# Redesigning a minibinder against an actinomycete acyl carrier protein

The binder covered a helical face of an acyl carrier protein from Actinomycetes, together with the neighbouring loops. Leucine and methionine side chains gave this surface a greasy centre, edged by aspartates and glutamates. All structures and effects described here came from a structure prediction model, and real binding may differ.

Target sequence: MHTDTHTGTDTHRERDEDMEKTTGTDVKEAVRTFIREELEWSGPEEHLQDGASLIDFGVIDSLSLMELGLWIGDRFGFTVEDTDMTAANFDTLDAIEAFVRRGSRT

Starting binder, 64 residues: NRREKLIRKMIKVLRRLKEKNGYKNSESFYNFAKESLEDMLRKKLGIKDEEEIYELAEELVKLV

The two are predicted to dock like this:
Amino acid sequence: MHTDTHTGTDTHRERDEDMEKTTGTDVKEAVRTFIREELEWSGPEEHLQDGASLIDFGVIDSLSLMELGLWIGDRFGFTVEDTDMTAANFDTLDAIEAFVRRGSRT
Amino acid sequence: NRREKLIRKMIKVLRRLKEKNGYKNSESFYNFAKESLEDMLRKKLGIKDEEEIYELAEELVKLV
Repeated sequence: MHTDTHTGTDTHRERDEDMEKTTGTDVKEAVRTFIREELEWSGPEEHLQDGASLIDFGVIDSLSLMELGLWIGDRFGFTVEDTDMTAANFDTLDAIEAFVRRGSRT
Repeated sequence: NRREKLIRKMIKVLRRLKEKNGYKNSESFYNFAKESLEDMLRKKLGIKDEEEIYELAEELVKLV
């Protein structure tokens, strides 16, 4: 429970400090929390591993994929369109993280 | 029943997505919504008759 600690602080005005606001760990864990709490999913934890297929394991379906996409756009500050709602973007937590990183930079 | 609740939820979510997209590319959104409804009917409601799936999705997408 305590998520602190990854402040790689250097003593100079370092480029890396601005990168910390979009860490991959934060995105995937935020998505896991959404799946457990908002979608009320209660299946095995192994189905929430980084590379596990959320679609094949039934963690998300067409409806919850759209709910997740809408929530992502709100949470991370960009517009998620219907053309973004694809298995390539949403099938695994790794894919979702990559999608968020791409959307957040624009 | 459970079927009706699921369908209503799907319509509501599709309407929210439509509003966020600002109605741009309406034909492509219509196709996306219809395919999403067909997938739900097939996978969540277990309807096996492809003609029934097609016809029901055509009716449901009008509510979006």

Below, residues numbered 61 or higher are the target's, and the rest are the binder's. Each mutant was made from and compared with the incumbent, the best design up to that point.

## 1. Positions 16, 21, 29 and 32

Tyrosine in place of Arg16, phenylalanine in place of Asn21, asparagine in place of Phe29 and tyrosine in place of Phe32 were together predicted to be strongly deleterious. The original residues, spread over both contacting helices, had covered target Met66, Leu70, Glu81, Asp82 and Met85. The mutant could not be placed reliably, leaving the cause unresolved.

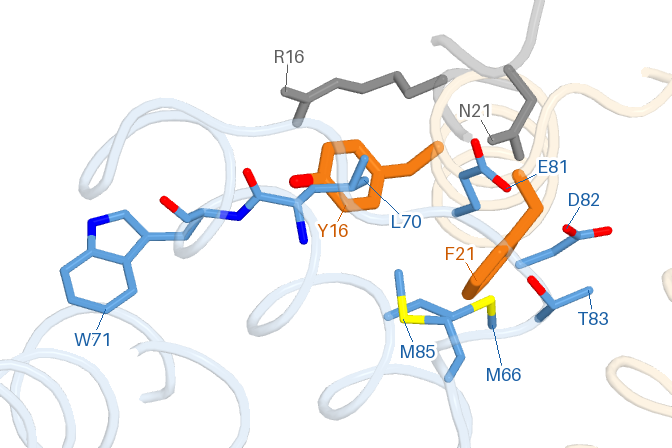
Tyr16 and Phe21 overlaid on the earlier pose near target Leu70 and Glu81, with old side chains gray, new ones orange and target residues blue. The close-ups each come from a single predicted structure, whose polar contacts are dashed; the discussion ignores those that don't recur across predictions.

## 2. Position 9

Alanine in place of Lys9 was predicted to be deleterious. This first-helix lysine had rested on target Leu63 and formed a salt bridge with Glu67. The mutant's pose was uncertain, but a methyl group presumably replaced neither the reach nor the charge.

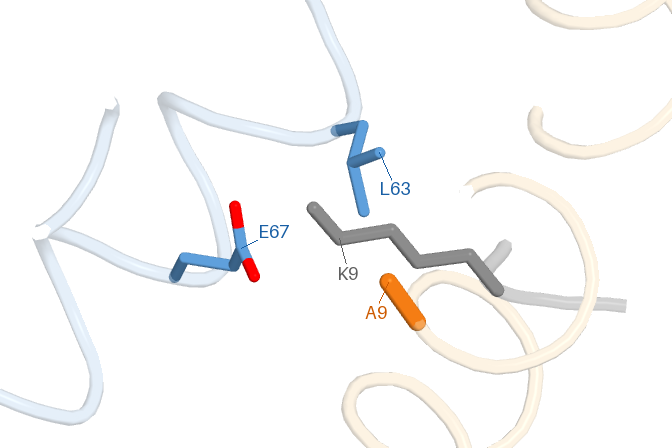
Alanine in place of Lys9, with target Leu63 and Glu67.

## 3. Position 28

With arginine in place of Ser28, the change was predicted to be strongly beneficial. On the second helix, serine had only grazed target Asp82. Arginine formed a salt bridge with it and lay against Thr83, apparently supplying the length and charge this acidic edge suited. The mutant became the incumbent.

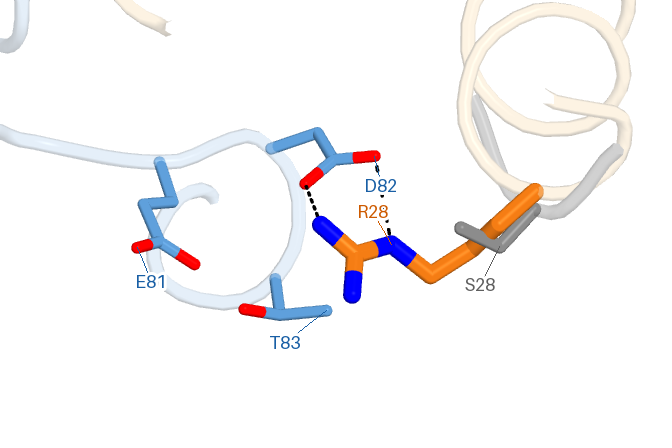
Arginine in place of Ser28, with target Asp82 and Thr83.

## 4. Positions 6, 20, 21 and 32

Phenylalanine in place of Leu6, glutamine in place of Lys20, lysine in place of Asn21 and methionine in place of Phe32 were jointly predicted to be highly deleterious. Phe6, like leucine, hardly reached target Leu63. Position 20 traded Leu70 and a salt bridge with Asp74 for Thr79 and a hydrogen bond to the Val80 backbone. Lys21 left Glu81 to pair with Asp82, Met32 lacked the ring's contacts with Met66 and Met85, and Arg28 lost Thr83. The losses probably outweighed the new polar contacts, though no change was isolated.

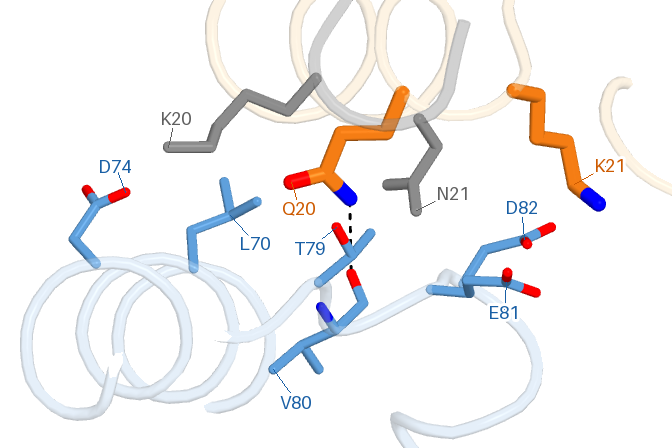
Gln20 and Lys21 in place of lysine and asparagine, with target Asp74, Val80 and Asp82.

## 5. Position 28

A strongly deleterious effect was predicted for glutamate in place of Arg28. The contacts with target Asp82 and Thr83 vanished, and binder Arg16 left Leu70. Repulsion from the acidic edge was a likely cause.

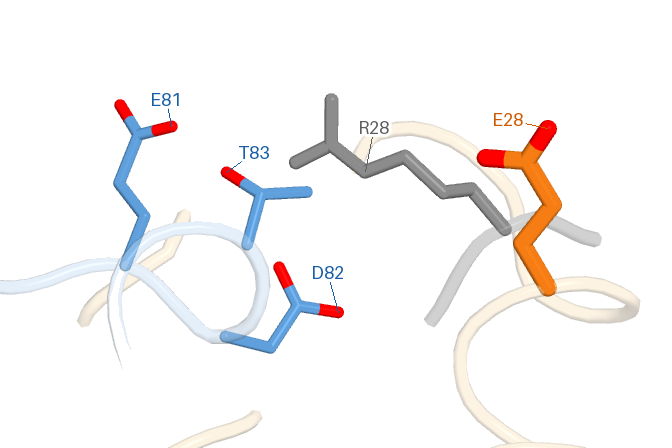
Glutamate in place of Arg28, with target Glu81, Asp82 and Thr83.

## 6. Position 13

Leucine in place of Val13 was predicted to be neutral. The longer first-helix side chain kept target Met66 and Glu67 while exchanging Leu63 for Leu70, seemingly an even hydrophobic trade. The incumbent kept valine.

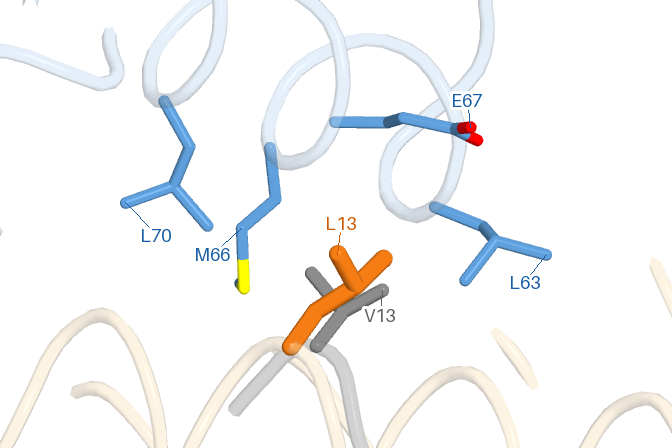
Leucine in place of Val13, with target Leu63, Met66, Glu67 and Leu70.

## 7. Position 44

The mutant with arginine in place of Lys44 carried a change predicted to be beneficial. This second-helix position kept its salt bridge with target Asp61 and now leaned on Leu63. Elsewhere, Asn21 gained a hydrogen bond to Asp82, and Asp39 to the Ser62 backbone. The broad guanidinium group may have seated this end better, and arginine was carried forward.

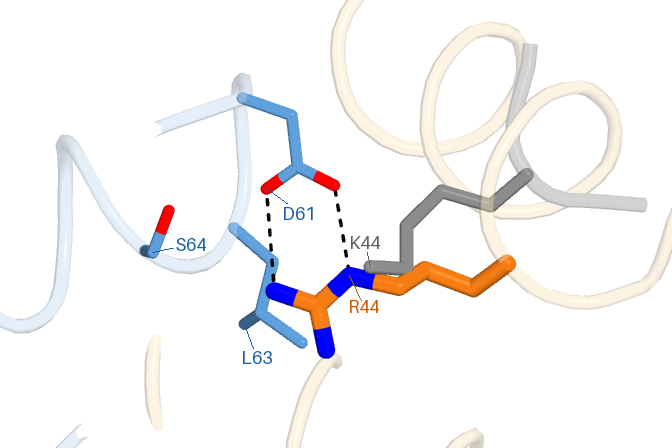
Arginine in place of Lys44, with target Asp61 and Leu63.

## 8. Positions 13, 18, 36 and 40

Leucine in place of Val13, arginine in place of Lys18, methionine in place of Ser36 and phenylalanine in place of Met40 were collectively predicted to be beneficial. Leu13 again shifted toward target Leu70, while position 18 stayed clear of the target. Positions 36 and 40, previously making little or no contact, both hydrogen-bonded to Ser62 through their backbones. Met36 also covered Ser62 and Met66, and Phe40 covered Leu63. Met10 reached Ser62, although Asn21 lost its bond to Asp82.

Closer seating of the second helix plausibly helped, but the credit belonged to the set. All four changes entered the incumbent.

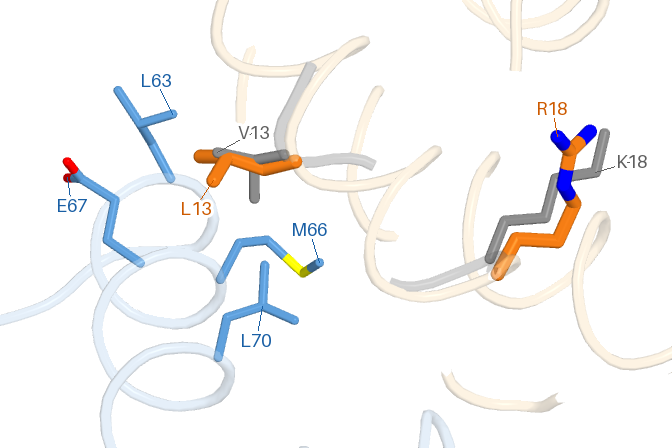
Leu13 and Arg18 in place of valine and lysine, with target Met66, Glu67 and Leu70.

## 9. Position 39

Asparagine in place of Asp39 was predicted to be neutral and was not retained. Both second-helix residues touched and hydrogen-bonded to target Ser62, with asparagine also bonding to its backbone. The negative charge appeared dispensable.

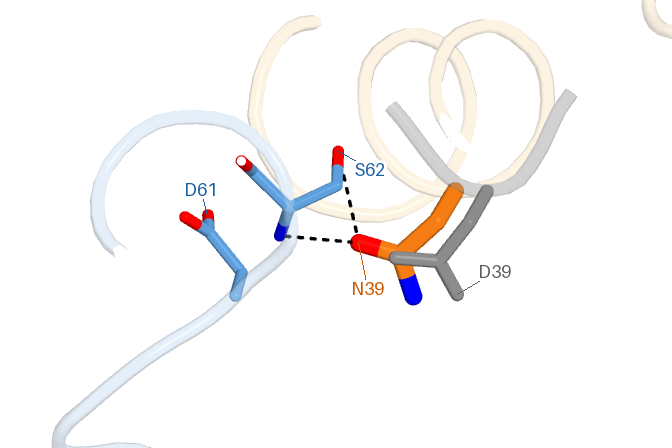
Asparagine in place of Asp39, with target Asp61 and Ser62.

## 10. Position 40

For glutamine in place of Phe40, the prediction was strongly deleterious. Glutamine still touched target Leu63, but its hydrogen bond to Ser62 no longer came from the backbone. Leu13 gained Leu63, whereas Met10 lost Ser62 and both Leu17 and Phe32 lost Met66. The flexible polar side chain may have unsettled the hydrophobic centre.

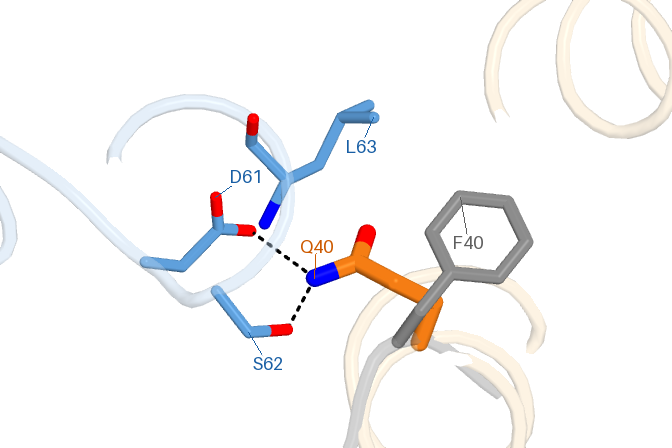
Glutamine in place of Phe40, with target Ser62 and Leu63.

## 11. Position 6

Isoleucine in place of Leu6 was predicted to have a neutral effect. It made fuller contact with target Leu63, and Arg44 settled against Asp61, but this first-helix position seemed too peripheral to matter. Leucine stayed.

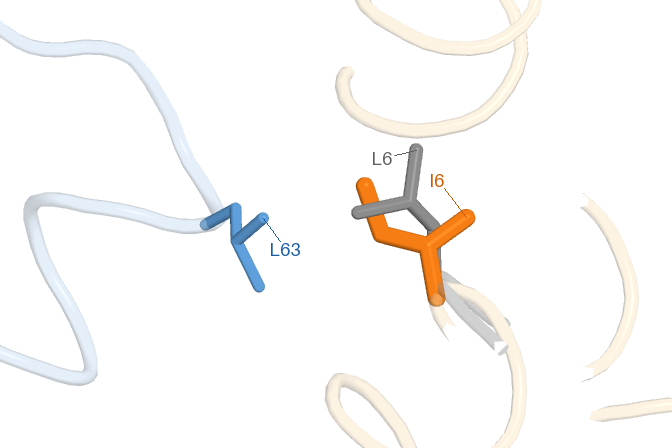
Isoleucine in place of Leu6, with target Leu63.

## 12. Position 32

Introducing tyrosine in place of Phe32 was predicted to be deleterious. The ring kept target Met66 and Asp82 but lost Met85, while Met10 left Met66 and Lys20 left Leu70. The added hydroxyl probably fitted poorly beside the methionines.

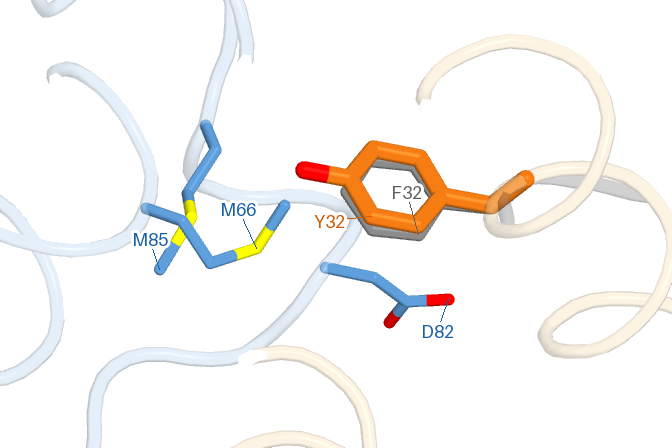
Tyrosine in place of Phe32, with target Met66, Asp82 and Met85.

## 13. Position 36

A neutral outcome was predicted for threonine in place of Met36. Threonine merely brushed target Ser62 and Met66, the backbone hydrogen bond disappeared, and Met10 lost Met66. The contacts did not explain this tolerance. Methionine remained in the incumbent.

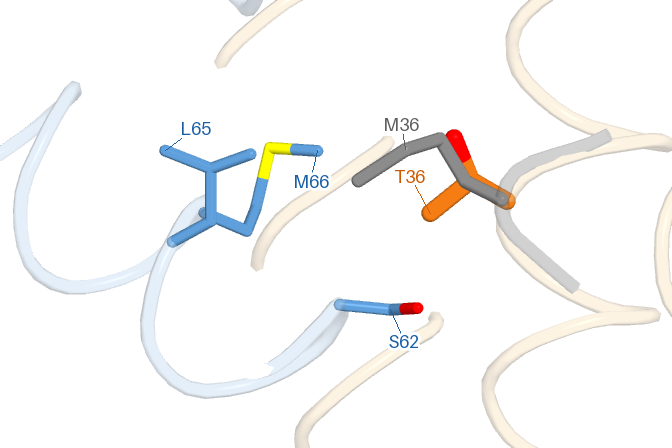
Threonine in place of Met36, with target Ser62 and Met66.

## 14. Position 40

Tyrosine in place of Phe40 was predicted to be highly deleterious. The ring stayed on target Leu63 but lost the backbone bond to Ser62. Although Leu13 gained Leu63, Leu17 lost Met66 and Leu70, and Phe32 lost Met66. As with glutamine, added polarity here may have shifted the binder away from the central methionine.

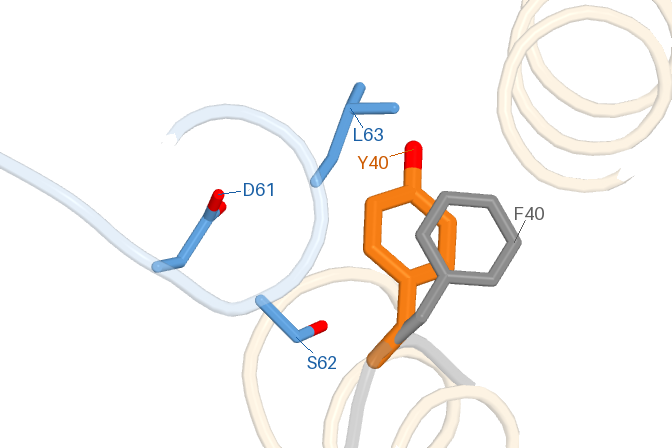
Tyrosine in place of Phe40, with target Ser62 and Leu63.

## 15. Position 13

With glutamate in place of Leu13, the predicted effect was neutral. Glutamate touched target Leu63, Met66 and Glu67, much as valine originally had. Asn21 regained its bond to Asp82, while Met10 lost Ser62, Lys20 lost Leu70 and Phe32 lost Met66. Why an acid beside Glu67 was tolerated remained unclear, and leucine was kept.

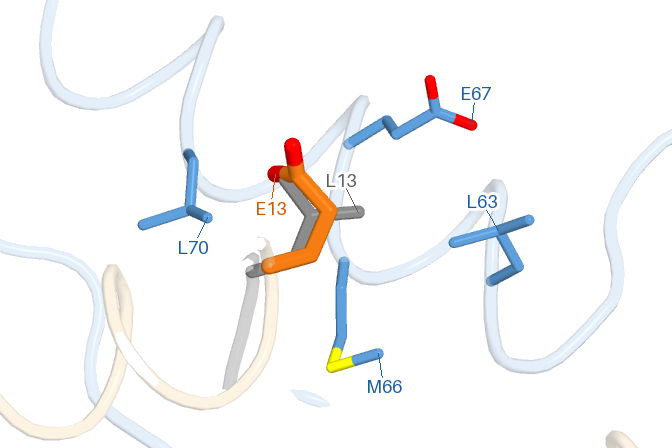
Glutamate in place of Leu13, with target Leu63, Met66 and Glu67.

## 16. Positions 9, 13, 20 and 28

Isoleucine in place of both Lys9 and Leu13, serine in place of Lys20 and histidine in place of Arg28 made a combination predicted to be strongly deleterious. Ile9 kept target Leu63, Ile13 added it, and His28 kept Thr83, but Ser20 only skimmed the surface. The salt bridges with Glu67, Asp74 and Asp82 all disappeared. Lost charge pairing was a plausible cause, consistent with the single changes at 9 and 28.

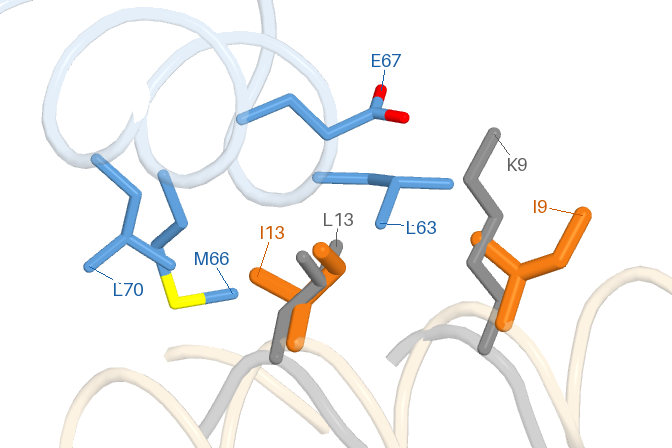
Isoleucines in place of Lys9 and Leu13, with target Leu63, Glu67 and Leu70.

## 17. Position 40

Placing tryptophan in place of Phe40 was predicted to be deleterious. The larger ring spread across target Ser62, Leu63 and Met66, and binder Met10 lost those same partners, suggesting crowding. Trp40 hydrogen-bonded to Ser62, though no longer through its backbone, and a new bond from Tyr23 to Asp82 did not compensate.

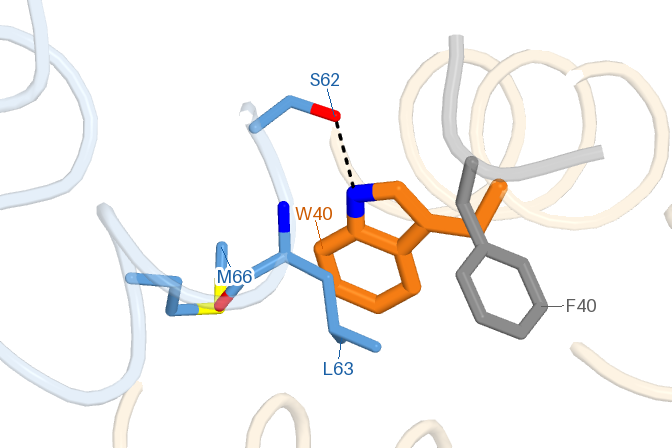
Tryptophan in place of Phe40, with target Ser62, Leu63 and Met66.

## 18. Positions 10, 13, 17 and 36

Leucine in place of Met10, isoleucine in place of Leu13, phenylalanine in place of Leu17 and glycine in place of Met36 were together predicted to be highly deleterious. Leu10 kept only target Leu63, Ile13 matched leucine's contacts, and Phe17 added Val80. Gly36 scarcely met the target, Phe29 left Asp82, and Phe40 lost its backbone bond to Ser62. Thinner packing around Met66, or a helix loosened by glycine, could have contributed.

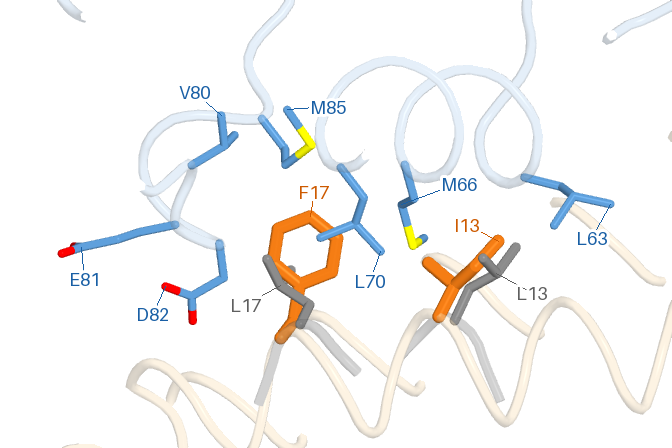
Phe17 and Ile13 in place of leucines, with target Met66, Leu70 and Val80.

## The resulting design

Mutant 8 was the best overall, predicted to be much better than the start and with a confidently modelled interface. It carried Leu13, Arg18, Arg28, Met36, Phe40 and Arg44.

Final sequence: NRREKLIRKMIKLLRRLREKNGYKNSERFYNFAKEMLEDFLRKRLGIKDEEEIYELAEELVKLV

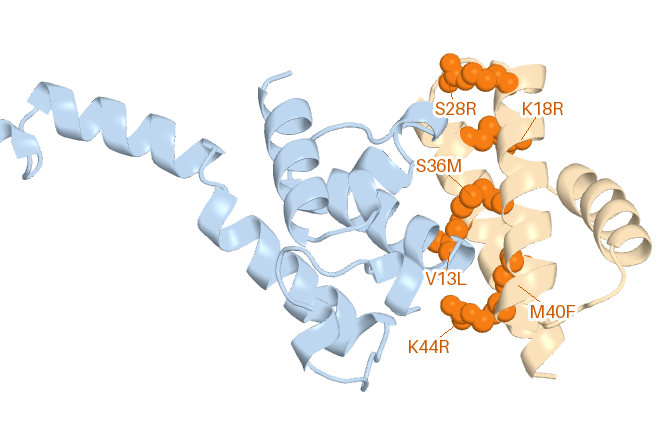
The final complex, with the target pale blue, the binder pale orange and side chains differing from the start as orange spheres.

## What this target wants

The predictions favored a hydrophobic centre bordered by long, positively charged side chains. Binder Met10, Leu14, Leu17, Phe32 and Phe40 covered the patch formed by target Leu63, Met66, Leu70 and Met85. Phenylalanine was preferred to tyrosine at 32, and to glutamine, tyrosine or tryptophan at 40.

Around the edge, the favored pairs were Arg28 with target Asp82, Arg44 with Asp61 and Lys9 with Glu67. Lys20 paired with Asp74, but was never changed alone. Positions 6, 13, 36 and 39 tolerated the single changes tried. The predictions argued against an acid at 28, shortening Lys9, and extra polarity or bulk at 32 and 40.